The target is a DUF4878 domain-containing protein from Paenibacillus.

Target sequence: MVYLDHSQLAGDELELVKIANLAAEHQNDGDEQAYFSLFDSKRDPNMKMASYKITKMLLESVSVKSETSALIVALVTTVENGENTRLYSFIKENGKWKITDID

Starting binder sequence: MSLEEIRRKARILRRLIETETGEPVSEELLDELVEELSKLPKNPSEEQVEEIVDIAVSGEGPVSEEFRDALAELIRYIARWIARNQ

This is the structural model for those sequences.
Amino acid sequence: MVYLDHSQLAGDELELVKIANLAAEHQNDGDEQAYFSLFDSKRDPNMKMASYKITKMLLESVSVKSETSALIVALVTTVENGENTRLYSFIKENGKWKITDID
Amino acid sequence: MSLEEIRRKARILRRLIETETGEPVSEELLDELVEELSKLPKNPSEEQVEEIVDIAVSGEGPVSEEFRDALAELIRYIARWIARNQ
């Protein structure tokens, strides 16, 4: 498993990329509770965690768009589906970054 | 692809807008966003994307160009997501 490299990042960008890495880790571990704990409080309760295993993630961009919104674009490789571009959307909720969606 | 699935993606746009502005996005506006998103081709034109951004922020106070860019980026990803799930 190759996670997003954040060695050159600080502040909000570092926090956001760490959250994306945690989401991938929890998905690979099959830990739904930990996975969804990274999501905001208004998450769709019918949202499902995918069961496929992530093997590699490459960061294309991390962008803080305002004090309350941010996006990550990553190339995500899975065993069954190869490499695909994924969008992570974030809001800041009670001073903490939370995922709203992973595309 | 069902309209309910598109509506779930539209609720992400609503959540970003409401978090950014502090003002509610009506169910009527959400319905309009769902309809407009459902019509998008896989690679929508700049004009198509900007029209939906304008609709999305129509009932809100001023928003930054950076936030408009965030909405535009999400709309483009939603268009590709719809196309993949057709």

All structures and binding outcomes described here are computational predictions, and none has been measured.

The first candidate carries L74→F in helix 4 of the binder, where the leucine rests against L71 and L87 on the target's strands. Predicted binding is diminished by the replacement. The variant cannot be placed on the target with confidence, possibly because a rigid aromatic ring fits this nonpolar patch less well than leucine does. The starting design remains the running best.

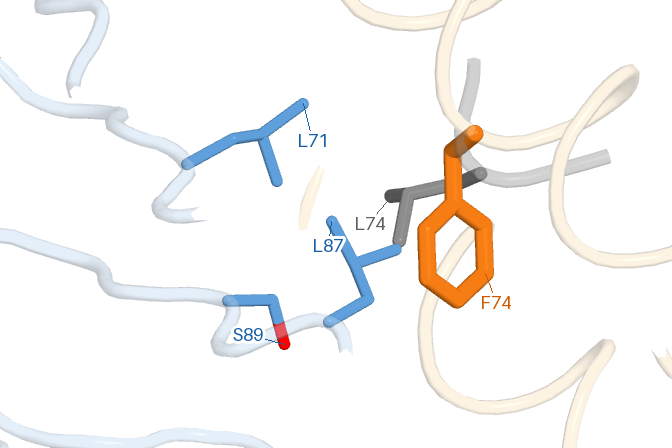
Binder replacement L74→F beside target L71, L87 and S89, with the old side chain in gray, the new one in orange and target residues in blue. Only one of the repeated predictions is pictured each time, with dashes for its possible hydrogen bonds; the description keeps to bonds found in a majority of the models.

Binder S64 lies in a loop and only grazes target K65. When the S64→Q variant is assessed, its predicted binding is weaker than that of the running best. No reliable binding mode emerges, and so marginal a contact does not explain the loss.

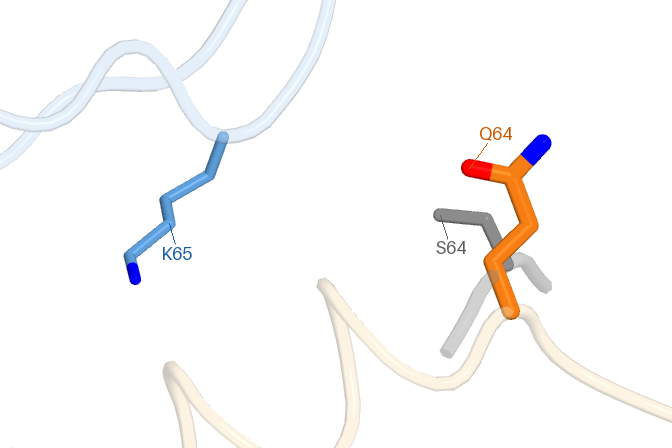
Binder replacement S64→Q beside target K65.

The replacement E20→W falls in helix 1, at a glutamate that forms hydrogen bonds with target S66 and T68. Engineered into the running best, it is predicted to loosen binding greatly. The binder's position becomes uncertain. Tryptophan is bulky and cannot accept hydrogen bonds from these hydroxyl groups as a carboxylate can, which may account for the result.

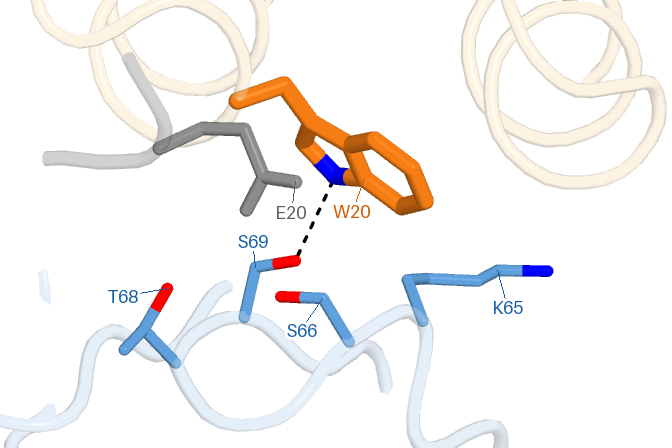
Binder replacement E20→W beside target K65, S66, T68 and S69.

In W81→Y, a helix 4 tryptophan that lies against target D103 gives way to a smaller aromatic residue. The computed outcome, relative to the running best, is a large gain. The tyrosine keeps the contact with D103, while binder I12 and L16 in helix 1 both come into contact with target T100. The smaller, more polar ring may suit the neighboring aspartate and let the binder settle more closely. This candidate becomes the running best, and Y81 is carried forward.

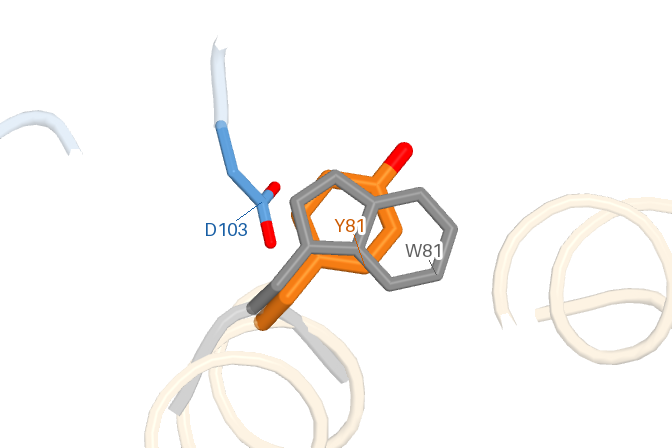
Binder replacement W81→Y beside target D103.

The replacement E66→Q removes the charge from a helix 4 glutamate that makes only glancing contact with target K65. Here the prediction is that binding is sharply down. The model finds no dependable arrangement for the complex. Since glutamine is nearly the same size as glutamate, the loss may reflect an attraction to the lysine that does not require close contact.

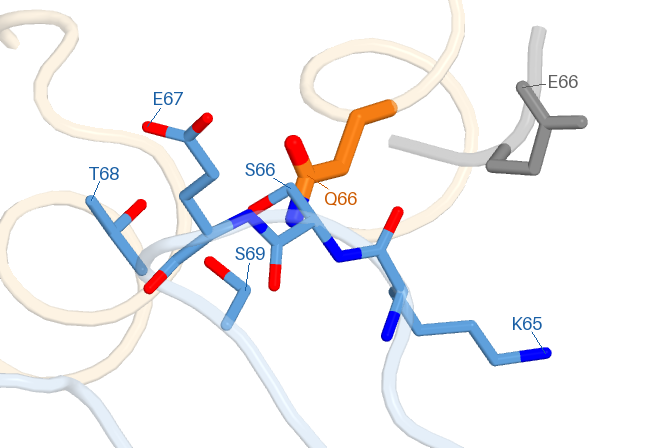
Binder replacement E66→Q with target residues K65 through S69.

With E20→G, the binder loses the side chain that hydrogen-bonds to target S66 and T68. The replacement markedly weakens predicted binding, and the docking geometry is left unresolved. Glycine adds no bulk, so the missing hydrogen bonds are a likelier cause than crowding, although its flexibility may also unsettle helix 1.

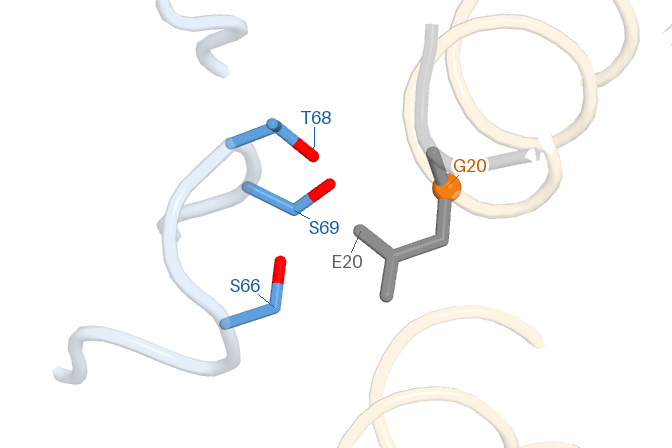
Binder replacement E20→G beside target S66, T68 and S69.

Next, F67→N is examined, at a helix 4 phenylalanine that leans on target S69. Binding is predicted to be diminished by it. The asparagine makes no persistent contact with the target, and the binder shifts. Binder K9 loses its salt bridge to target D101 and meets D103 instead, binder I12 moves from target T100 to L87 and D103, and binder L16 parts from target I91. The phenyl ring therefore appears to help hold the binder in register.

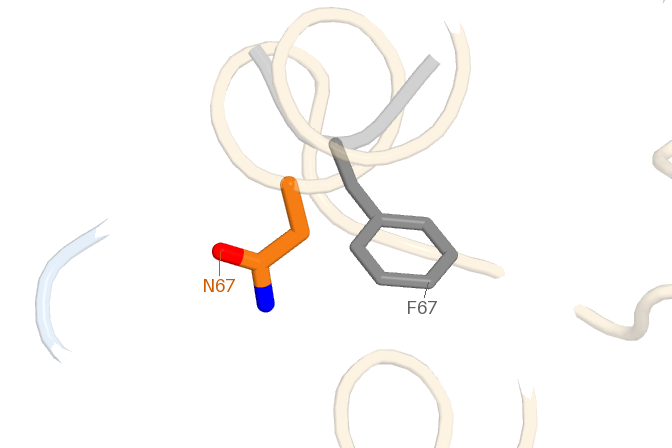
Binder replacement F67→N, with no target residue close enough to be drawn.

The replacement E20→R reverses the charge of the helix 1 residue that bonds with target S66 and T68. This variant's computed binding is much weaker than that of the running best, and its placement is unreliable. Arginine is long and polar, but its side chain donates hydrogen bonds where glutamate accepts them. Polarity alone thus seems insufficient at this position.

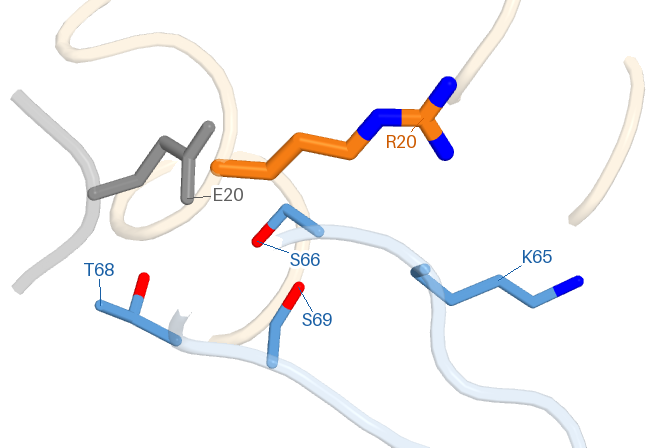
Binder replacement E20→R beside target K65, S66, T68 and S69.

Binder R8, in helix 1, forms a salt bridge with target D44 in the starting design but only brushes it in the running best. Introducing R8→N is predicted to loosen binding substantially. No well-defined complex is obtained. The light contact may understate the value of a long, positive side chain near this acidic loop residue, a role that short, neutral asparagine cannot fill.

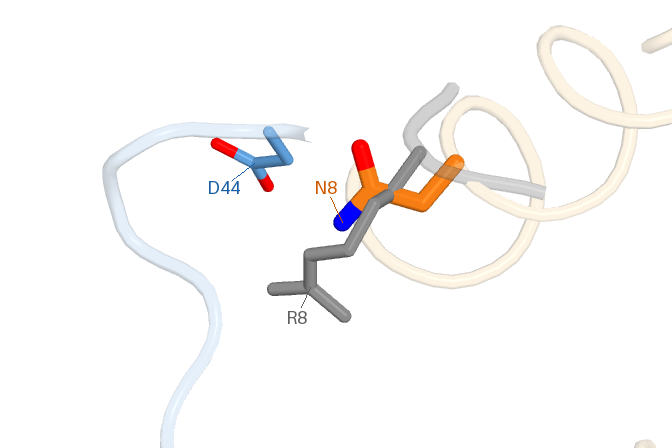
Binder replacement R8→N beside target D44.

In E20→L, a nonpolar side chain takes the place of the glutamate bonded to target S66 and T68. The predicted outcome against the running best is a large loss, with no trustworthy orientation for the binder. Tryptophan, glycine, arginine and leucine differ widely in size and character, yet all fare alike here. Their shared lack of a carboxylate to pair with the target's hydroxyl groups is the simplest explanation.

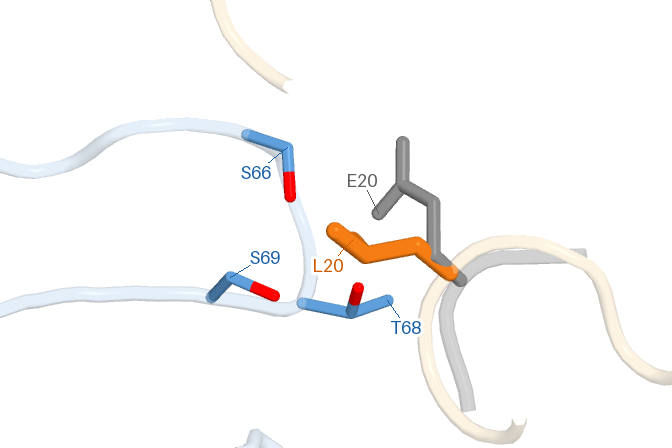
Binder replacement E20→L beside target S66, T68 and S69.

The replacement E73→I alters a helix 4 glutamate that forms a salt bridge with target K65 and also lies against target L71. The computed result is that binding is sharply up. The isoleucine gives up the salt bridge, keeps the contact with L71 and reaches target L87, while binder Y77 loses touch with target V73. Covering these leucines with a branched hydrocarbon is probably worth more than the ion pair, particularly as other acidic binder residues lie near K65. This candidate becomes the running best, carrying both Y81 and I73.

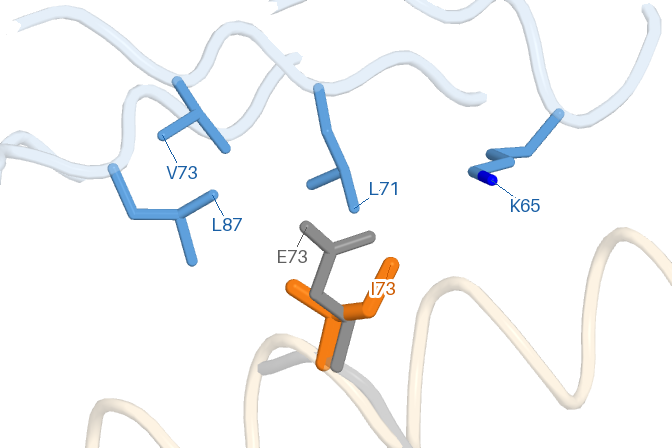
Binder replacement E73→I beside target K65, L71, V73 and L87.

Binder I12 sits in helix 1 against target T100 and D101. The replacement I12→R greatly weakens predicted binding, and the model cannot settle on a bound position. Although arginine could in principle pair with D101, the site appears to depend on the close nonpolar fit that isoleucine provides.

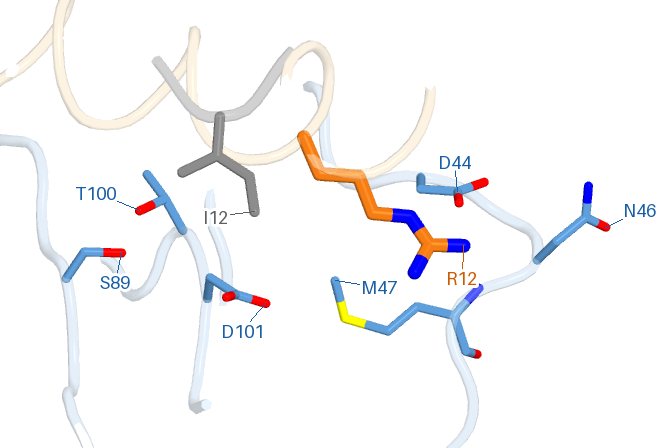
Binder replacement I12→R beside target D44, N46, M47, S89, T100 and D101.

Here Y77→K is examined, at a helix 4 tyrosine that spans target T85, L87 and D103. Predicted binding is severely diminished by it. The resulting complex is too uncertain for new contacts to be assigned. A slender, charged lysine probably cannot cover the strand surface as the flat ring does, even with an aspartate nearby.

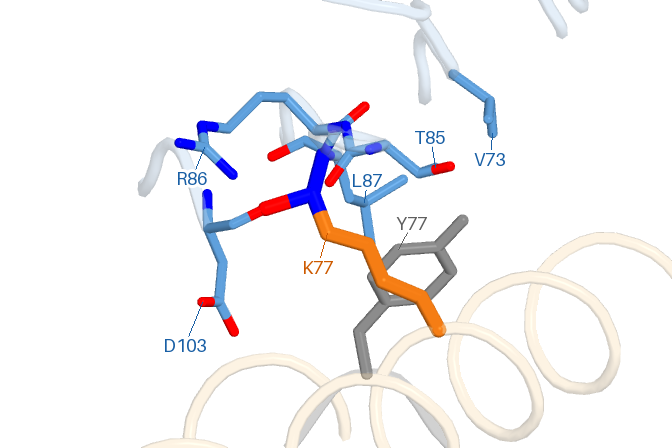
Binder replacement Y77→K beside target V73, T85, R86, L87 and D103.

In the running best, binder D69 in helix 4 forms a salt bridge with target K65. The D69→L variant is expected to bind far more weakly. The leucine makes only faint contact with the lysine, so the ion pair is lost with little in return. The contrast with E73→I suggests that trading an acid for a hydrocarbon pays only where the new side chain finds nonpolar surface to cover.

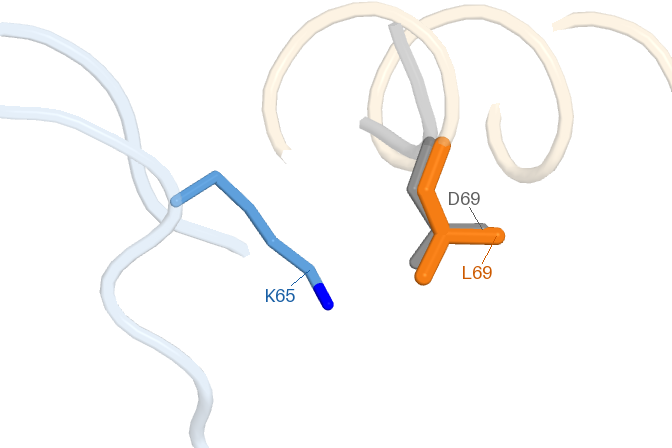
Binder replacement D69→L beside target K65.

The replacement E66→P affects the helix 4 glutamate that now rests against target K65. Built into the running best, it loosens modelled binding considerably and leaves the binding mode undetermined. Proline may distort the local backbone, but glutamine also fares poorly here, so the lost negative charge near the lysine is the more general explanation.

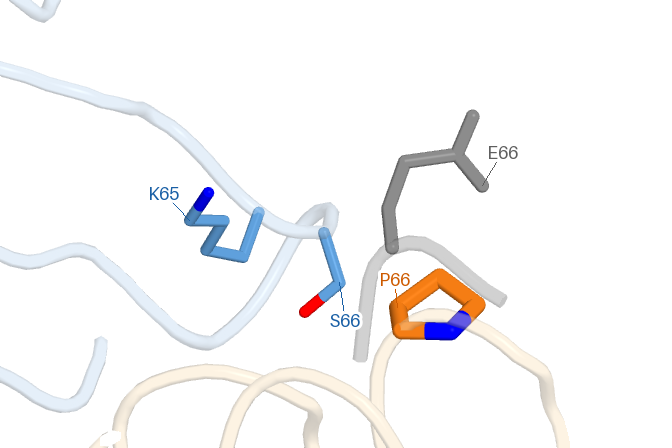
Binder replacement E66→P beside target K65 and S66.

With I12→A, the helix 1 side chain that meets target T100 and D101 is cut back to a methyl group. Compared with the running best, the predicted outcome is a large loss, and no convincing interface forms. Alanine probably leaves a gap. Together with the arginine result, this points to a need for a side chain that is both nonpolar and large enough to fill the space.

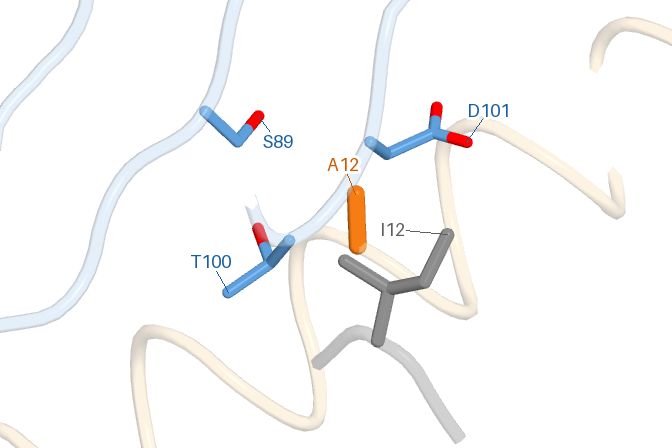
Binder replacement I12→A beside target S89, T100 and D101.

The replacement R15→E reverses the charge of a helix 1 arginine that forms a salt bridge with target D40 and lies along target K42 and I91. By prediction, binding is steeply down. The variant has no clear position on the target. Glutamate would be expected to repel D40, and its shorter side chain offers less surface to the neighboring residues.

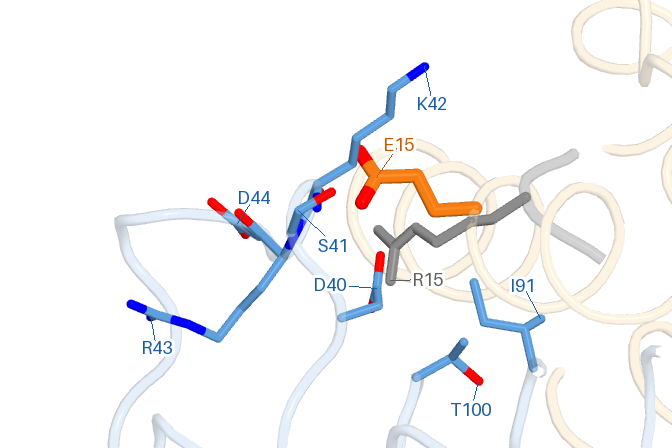
Binder replacement R15→E with target residues D40 through D44, I91 and T100.

The best design overall carries W81→Y + E73→I. It is predicted to bind much more strongly than the starting design, and its interface is modelled with confidence.

Final binder sequence: MSLEEIRRKARILRRLIETETGEPVSEELLDELVEELSKLPKNPSEEQVEEIVDIAVSGEGPVSEEFRDALAILIRYIARYIARNQ

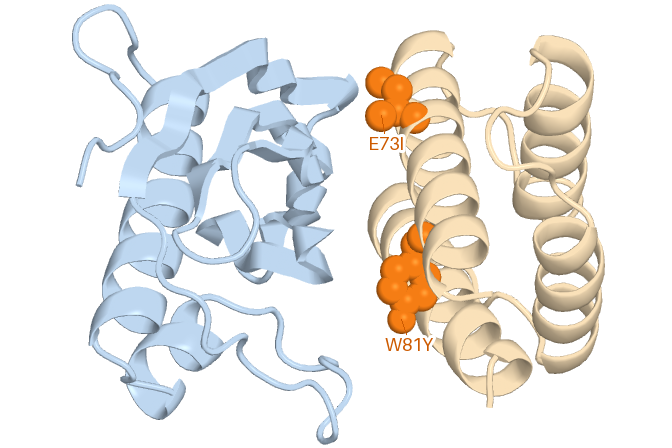
The final complex, with the target in pale blue, the binder in pale orange and the side chains that differ from the start as orange spheres.

Against this target, the predictions favor a binder whose helices 1 and 4 lay well-fitted nonpolar side chains across the strands. Binder I73 and L74 cover the patch formed by target L71 and L87, with aromatic Y77 extending over target T85, L87 and D103, and F67 resting on target S69. Binder I12 meets target T100 and D101, while binder L16 and T19, neither of which is varied, contact target I91. Tyrosine is preferred to tryptophan at binder position 81, perhaps indirectly, since it is not among the contacts of the final model.

Around this center, the predictions favor complementary polar groups. Basic binder residues R8, K9, R15 and R84 pair with target D44, D101, D40 and D103, respectively, and binder R80 hydrogen-bonds to the backbone of target T85, although only R8 and R15 are tested by replacement. Acidic binder E66 and D69 flank target K65, and binder E20 accepts hydrogen bonds from target S66 and T68.

The predictions disfavor removing or reversing the charges at binder positions 8, 15, 20, 66 and 69, and placing a charged side chain at 12, 73 or 77. They also argue against a small residue at 12 or 67, an aromatic ring at 74, and glutamine in place of the loop serine at 64. A hydrophobic replacement is favored where it can reach the target's leucine patch, but not where it only displaces a polar partner.